Residue Changes in a Three-Helix Minibinder at the Surface of a YceI-like Domain Protein

The surface that the binder covers on the target, a lipid/polyisoprenoid-binding YceI-like domain-containing protein from Flavobacteriales, is mixed in character. A helical stretch from L74 to Y83 lies beside loops that supply greasy residues (V41, P160, F161, L162, V163), acidic ones (E85, D87, E158) and basic ones (R72, K88, R164, K166). The binder is a 72-residue minibinder of three helices. Structures and outcomes alike are computed, not measured: each verdict on binding is read from how well a modelled interface scores, and whether any of these designs binds in reality is unknown.

Target sequence: MKKILLLLLFFLQIPLVAQEKKTVTNGIITFEASVPFYEAVEAKNNQVVSVLNTKNGNITFVAMIKDFRFERSLMQDHFNANYMESDKYPKASFKGQIEKFSIDKLNSTPTEYYIKGKINMHGVTRAIRVLANVSKTATNPIIIHSFFTLNTNDFKIEIPFLVRNKISENVNVKLHTEFQ

Starting binder sequence: MSEEEKEFVKELEKELEKFRKRYEKRKGKKFNNEEELLFEFLNYLFSLIIEYGPPSPKEIKIFFLLVDYLLR

In silico complex, binder last:
Amino acid sequence: MKKILLLLLFFLQIPLVAQEKKTVTNGIITFEASVPFYEAVEAKNNQVVSVLNTKNGNITFVAMIKDFRFERSLMQDHFNANYMESDKYPKASFKGQIEKFSIDKLNSTPTEYYIKGKINMHGVTRAIRVLANVSKTATNPIIIHSFFTLNTNDFKIEIPFLVRNKISENVNVKLHTEFQ
Amino acid sequence: MSEEEKEFVKELEKELEKFRKRYEKRKGKKFNNEEELLFEFLNYLFSLIIEYGPPSPKEIKIFFLLVDYLLR
């Protein structure tokens, strides 16, 4: 009886262990590069891997290019085979830091932070600094939401000449992650 | 040949070479001959013309100029 009680107390304590690094595998990136009056050019990836270090605000994102889903299958094939070359460049990745991050300053009201770091995509590394809204609920997910623009030329992503007027070079990106 | 047509041919040749390199790397093998390459490239170009919106008469004309040039 006494040893069983000790085992039960041990299992009850496991949920109380705080983690300084938080990982998600269900982060969401959507993007759109639509041009008015043409077919929508947009995709969603809901398998983005992200790690946040709550001690210092270091953050990473990794998105497999083949995990982006388009409504139209031919557009998805073009994206992978001809635009992103996903067999050669399988990932988009980011390593950086949430500037002035302090978990103690977070509350349920989204607060603006800058996230600064380097993105690697299509074999090109670029420094970026984007605005994000960060909040934390009383029940403990840290929510990060960001909207920003990337330019295809900055990553040597060429739009074929036959569709240059149908696909925007300025790509609007939405990022959403919930760290439990 | 007009200057517009010369520039179109130049862009087409660039697109063909990029297509070949990407396709062969993705498939892990070389095209057996130029006819196989051109067939796959034309399928790719046609898919671009129709996928992002209905083709205009100008785009249809450009496609047939490309077919004529490539199959010379």

In the starting model, helix 1 of the binder runs along the charged loops and F161, helix 2 lies over H78 and the greasy patch, and the loop after it places Y52 among V41, M75, V163, K166 and I167. Each step below changes the parent sequence, meaning the best design so far.

The first step combines R22K in helix 1 with E51L in helix 2, and the variant's predicted affinity for the target is maintained. In the parent, R22 pairs with the target's E85 and its side chain hydrogen-bonds to the backbone of N82; K22 keeps the hydrogen bond but loses the salt bridge. E51 gives up a salt bridge with R72, while L51 still touches L74 and M75. Lost charge pairing may be offset by greasy contact at position 51. The parent sequence stays as it was.

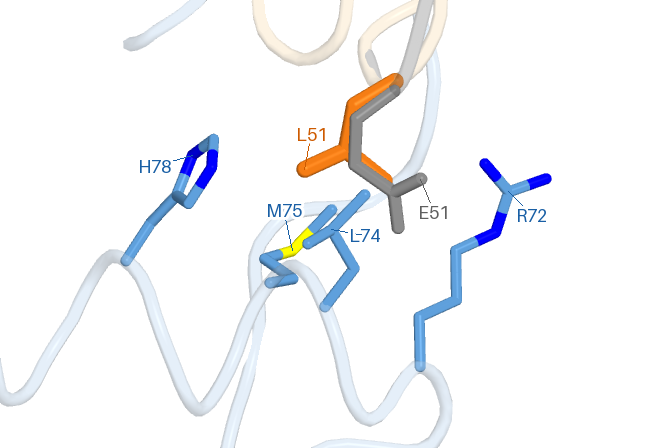
Close-up of E51L with target residues R72, L74, M75 and H78; the old side chain is gray, the new one orange and the target blue. In every panel, a dashed line is a polar contact in that particular model; a bond that most other predictions lack is treated as absent in the text.

The next step places L12W in helix 1 together with E51D in helix 2. The binder's predicted grip on the target is loosened, and neither mutation is kept. L12 has no steady contact with the target in the parent, whereas E51 pairs with R72. Aspartate keeps the negative charge on a shorter side chain, which may reach R72 less well, but the model gives no dependable placement for either new residue, and the two effects cannot be separated.

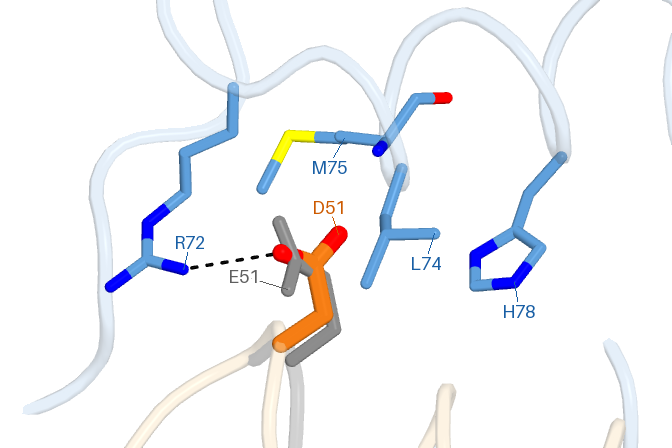
Close-up of E51D with target residues R72, L74, M75 and H78.

G53E changes the loop after helix 2. It seems that this mutation, placed in the parent sequence, is unfavorable to predicted binding, so G53 remains. The glycine sits lightly against the target's Y38, E39 and K166. Glutamate adds bulk and a negative charge near E39, a likely source of strain, although K166 is also close and the new side chain's position is uncertain.

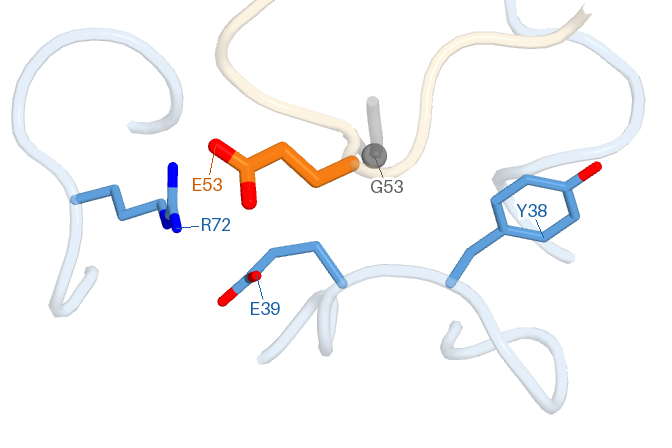
Close-up of G53E with target residues Y38, E39 and R72.

E51Y and Y52M are then made together, at the end of helix 2 and in the loop that follows. The variant's predicted affinity is maintained, and the parent sequence is not replaced. Y51 loses the salt bridge with R72 but lies against L74, M75 and H78. M52 keeps contact with V41, K166 and I167 while losing the tyrosine's hydrogen bonds to H78 and Y83. The new greasy contact at position 51 may compensate for what is lost at 52, but the pair is not tested apart.

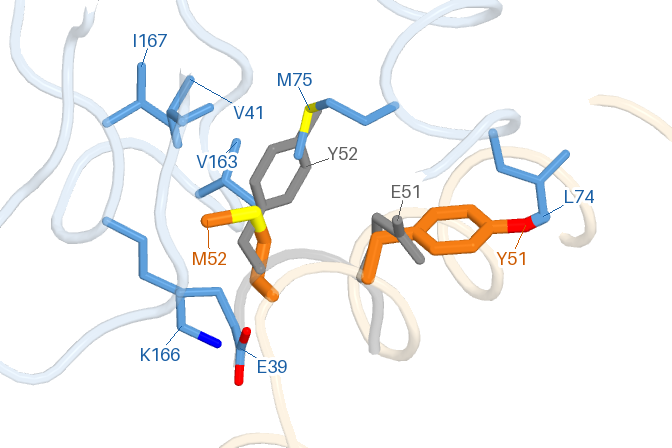
Close-up of Y52M and E51Y with target residues E39, V41, L74, M75, V163, K166 and I167.

The binder is next altered by E15W in helix 1 and L48S in helix 2. Its predicted grip on the target is loosened, and both mutations are dropped. E15 rests against P160, and L48 fills a space between H78, P160 and V163. Serine is smaller and more polar than leucine, which probably suits that greasy contact poorly; the share owed to the bulky tryptophan is unknown, since neither new side chain is placed reliably.

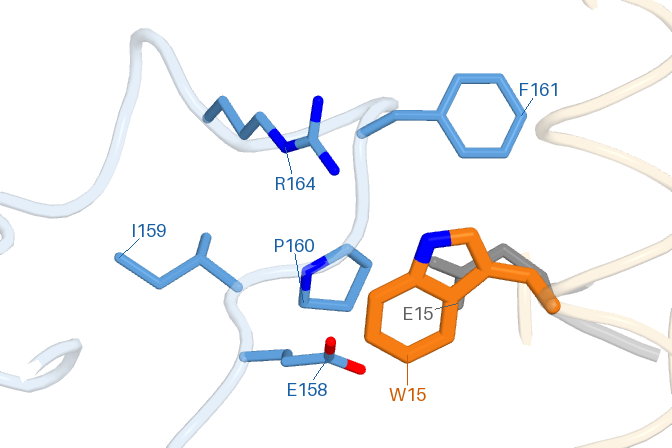
Close-up of E15W with target residues E158, I159, P160, F161 and R164.

E15A in helix 1 is paired with E59N in helix 3. It seems that the combination is strongly unfavorable to predicted binding, and the parent sequence stands. E15 touches P160, while E59 forms a salt bridge with the target's K166. Asparagine carries no charge and so cannot replace that salt bridge, a plausible part of the loss. What E15A contributes cannot be told from this pair.

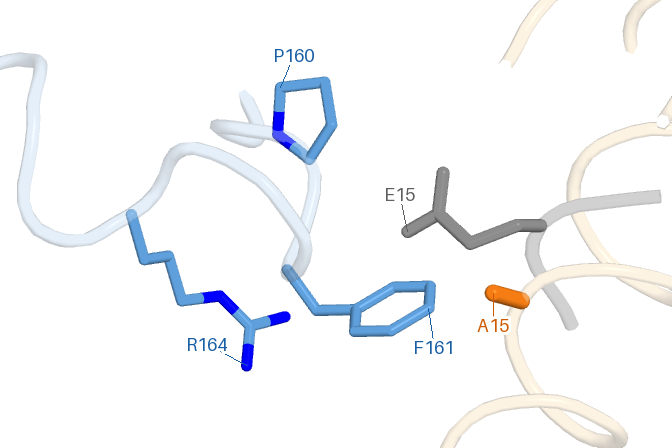
Close-up of E15A with target residues P160, F161 and R164.

L45R is a single mutation in helix 2, and the variant's predicted affinity for the target decreases. The parent keeps L45, which lies against the target's L162. Arginine puts a long, charged side chain where one greasy residue meets another, and this mismatch probably explains the loss, though the model does not show clearly where R45 goes.

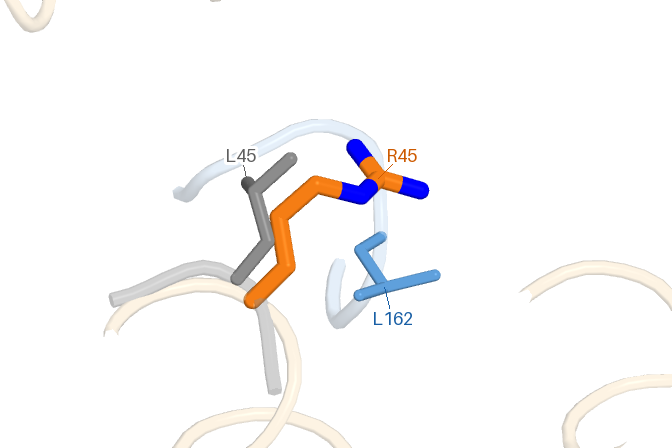
Close-up of L45R with target residue L162.

Y44K, also in helix 2, leaves the predicted grip on the target as it was, and the parent sequence is retained. Y44 lies against H78 and N82; K44 has only a slight contact with L162. Elsewhere, F41 and L48 gain contact with L162 and P54 with Y38, while E15 leaves P160 and R22 loses its touch on E85 and its hydrogen bond to N82. These gains and losses may roughly cancel.

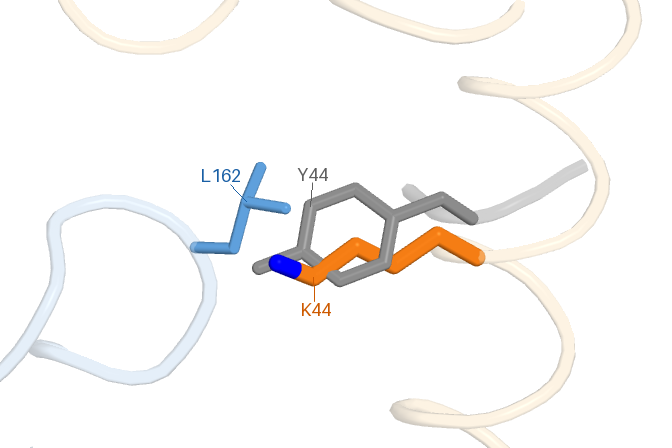
Close-up of Y44K with target residue L162, the old binder laid onto the new pose.

Y52I in the loop comes with E59Y in helix 3. It seems that the two mutations, placed together in the parent sequence, are unfavorable to predicted binding, and neither is carried forward. Y52 sits among V41, M75, V163, K166 and I167 and hydrogen-bonds to H78 and Y83; E59 pairs with K166. Isoleucine has no hydroxyl for those hydrogen bonds and tyrosine has no negative charge for K166, so either change could contribute.

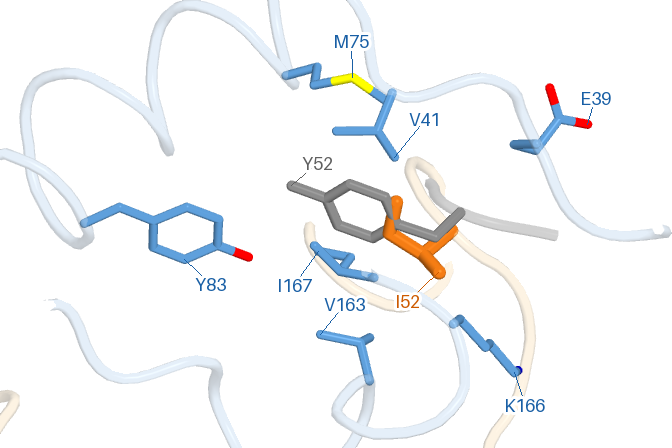
Close-up of Y52I with target residues E39, V41, M75, Y83, V163, K166 and I167.

R22H in helix 1 and L48N in helix 2 are made together, and the predicted affinity decreases. The parent keeps R22, which pairs with E85 and hydrogen-bonds to the backbone of N82, and L48, which lies against H78, P160 and V163. Asparagine is polar where leucine makes greasy contact, a likely cost, but the histidine may matter too, and no reliable contacts are modelled for either.

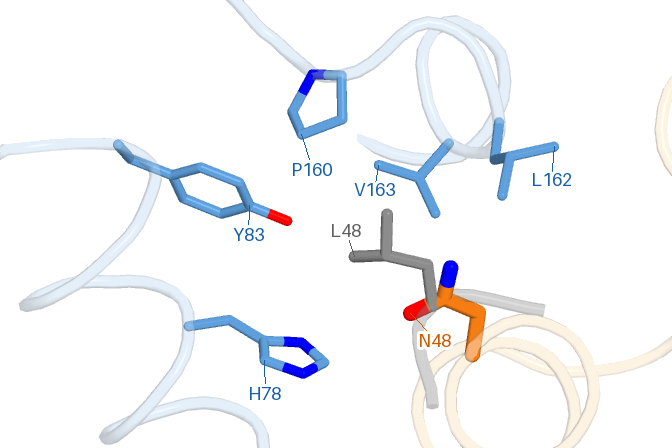
Close-up of L48N with target residues H78, Y83, P160, L162 and V163.

L48M tests the same helix 2 position alone. The binder's predicted grip on the target is loosened, and L48 stays in the parent sequence. Methionine is also greasy, so polarity cannot be the explanation here. Its longer, more flexible side chain may fill the space by H78, P160 and V163 less well than leucine, although the model leaves its placement open.

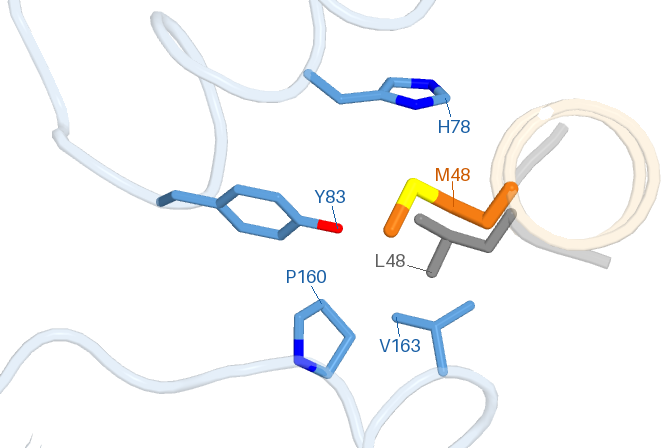
Close-up of L48M with target residues H78, Y83, P160 and V163.

Y44V in helix 2 is combined with E59S in helix 3. It seems that this pair is strongly unfavorable to predicted binding, and the parent sequence is unchanged. Y44 loses its aromatic ring, which touches H78 and N82, and E59 loses the charge that pairs with K166. Serine's lack of charge is a plausible part of the cost; how much valine adds is not resolved.

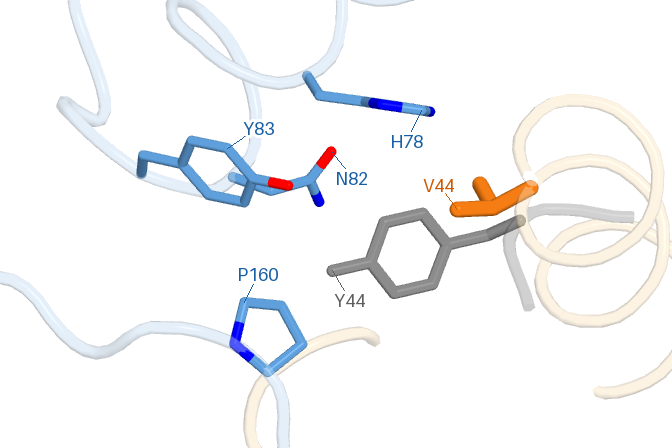
Close-up of Y44V with target residues H78, N82, Y83 and P160, the variant laid onto the earlier design's pose.

E59N is now made alone in helix 3, and the variant's predicted affinity decreases. E59 is kept, with its salt bridge to the target's K166. Asparagine is similar in size but neutral, so the missing charge is the likely reason, even though the new side chain's position is not settled.

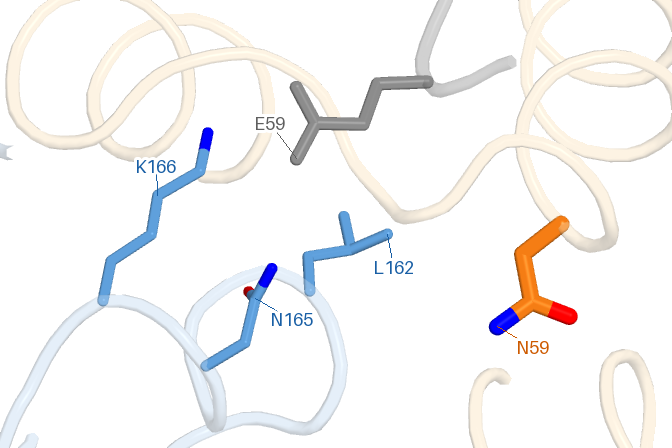
Close-up of E59N with target residues L162, N165 and K166, the variant laid onto the earlier design's pose.

K25R in helix 1 is joined by N33S in the loop between helices 1 and 2. The binder's predicted grip on the target is greatly tightened, and both mutations enter the parent sequence. K25 only lies against K88; R25 forms salt bridges with E85 and D87, while staying near the like-charged K88. R22 also gains a salt bridge with E158. The new charge pairing probably helps, whereas position 33 has no steady contact before or after, and its share is unknown.

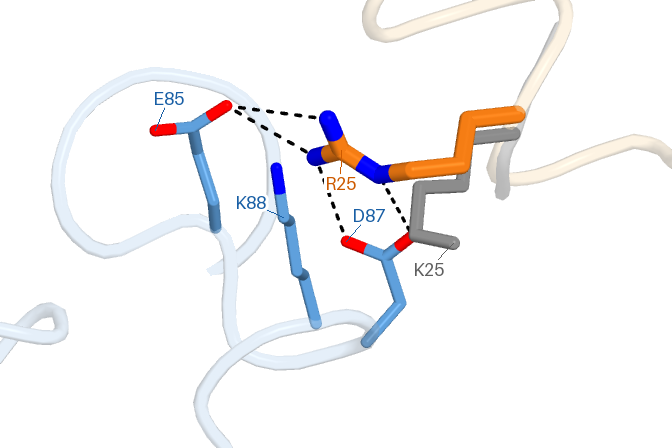
Close-up of K25R with target residues E85, D87 and K88.

E51V returns to helix 2 in this new parent. It seems that the mutation is favorable to predicted binding, and V51 is carried forward. Here E51 no longer pairs with R72; it touches R72, L74 and M75 and hydrogen-bonds to the backbone of M75. V51 touches these three residues and H78, and its own backbone hydrogen-bonds to R72. A greasy side chain probably suits L74 and M75 better than a charged one. Nearby, I50 gains contact with L74, and E15 gains a salt bridge with R164.

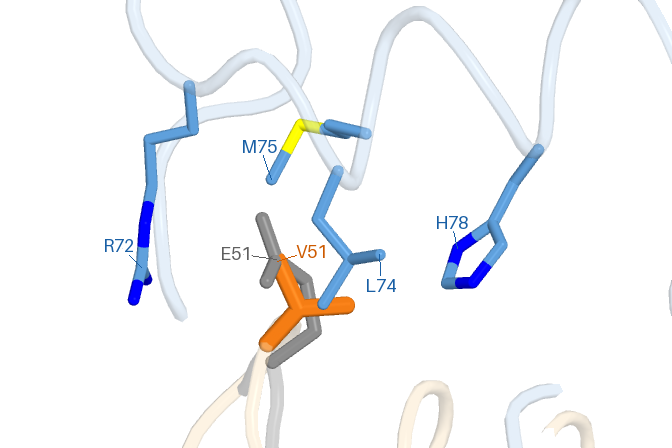
Close-up of E51V with target residues R72, L74, M75 and H78.

L12A in helix 1 and P55I in the loop before helix 3 come next, and the variant's predicted affinity increases. Both join the parent sequence. L12 has no steady contact, whereas A12 lies against F161; the smaller side chain may allow a closer approach there. I55, like P55, touches nothing steadily, but its neighbors change: G53 gains a backbone hydrogen bond with E39, and P54 meets Y38. The two contributions remain unseparated.

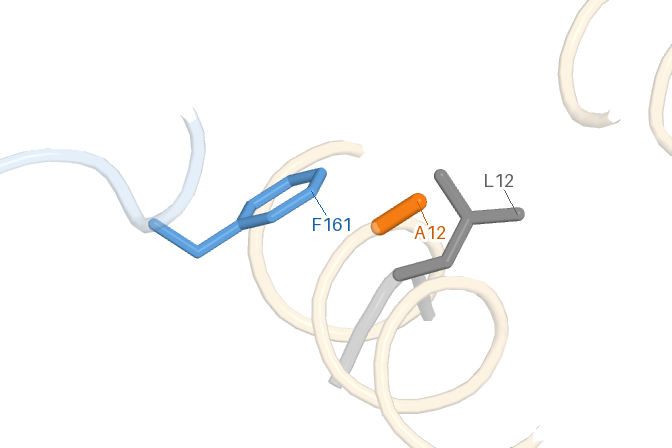
Close-up of L12A with target residue F161.

R25K reverses one earlier mutation in helix 1 while leaving the others in place. The binder's predicted grip on the target is loosened, so R25 stays. The salt bridges with E85 and D87 disappear, and K25 makes no steady contact. Lysine has the same charge, so arginine's broader, flat charged group probably serves these two acids better.

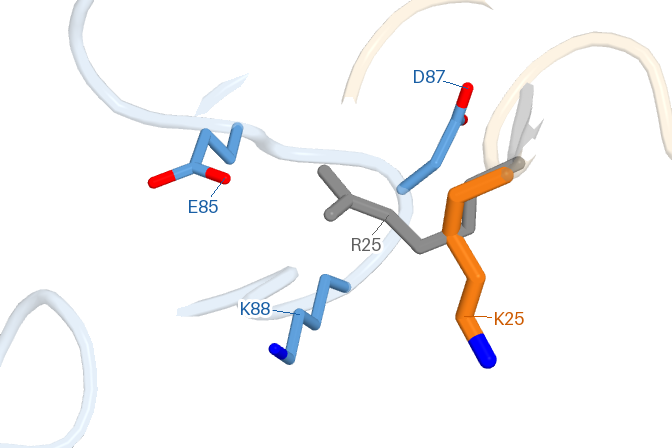
Close-up of R25K with target residues E85, D87 and K88.

The best design overall is therefore the parent carrying K25R, N33S, E51V, L12A and P55I, and it is predicted to bind far better than the starting sequence.

Final binder sequence: MSEEEKEFVKEAEKELEKFRKRYERRKGKKFNSEEELLFEFLNYLFSLIIVYGPISPKEIKIFFLLVDYLLR

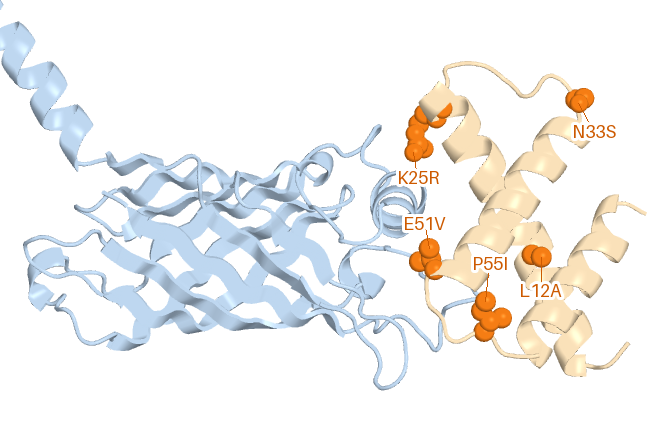
The whole final complex, with the target pale blue, the binder pale orange and the side chains that differ from the start shown as orange spheres.

What this target wants from a binder, as far as the predictions show, is charge at the edges and well-fitted greasy contact between. On helix 1, they favor arginine at position 25, facing E85 and D87; returning it to lysine costs predicted affinity. R22 stays in the final design, pairing with E85 and E158, yet R22K is tolerated alongside E51L. At position 12, alanine against F161 looks promising, though it is tested only with P55I.

On helix 2, the predictions favor leucine at 45 and 48. Arginine at 45 is unfavorable, and at 48 even methionine is, so both polarity and shape seem to matter. Position 51 favors valine over glutamate beside L74 and M75 in the improved background; leucine and tyrosine there, each with a second mutation, do no better than hold level. Position 44 tolerates lysine, so its tyrosine is not strictly required.

In the loop, Y52 joins greasy contact to hydrogen bonds with H78 and Y83; methionine there is tolerated alongside E51Y, while isoleucine appears only in a losing pair. G53 is best left small, since glutamate is unfavorable. On helix 3, a negative charge at 59 is favored opposite K166: neutral asparagine weakens predicted binding on its own, and every pair that removes this glutamate also loses. The modelled interface thus favors keeping E59, L45 and L48, and avoiding charge against L162 or neutral residues opposite K166.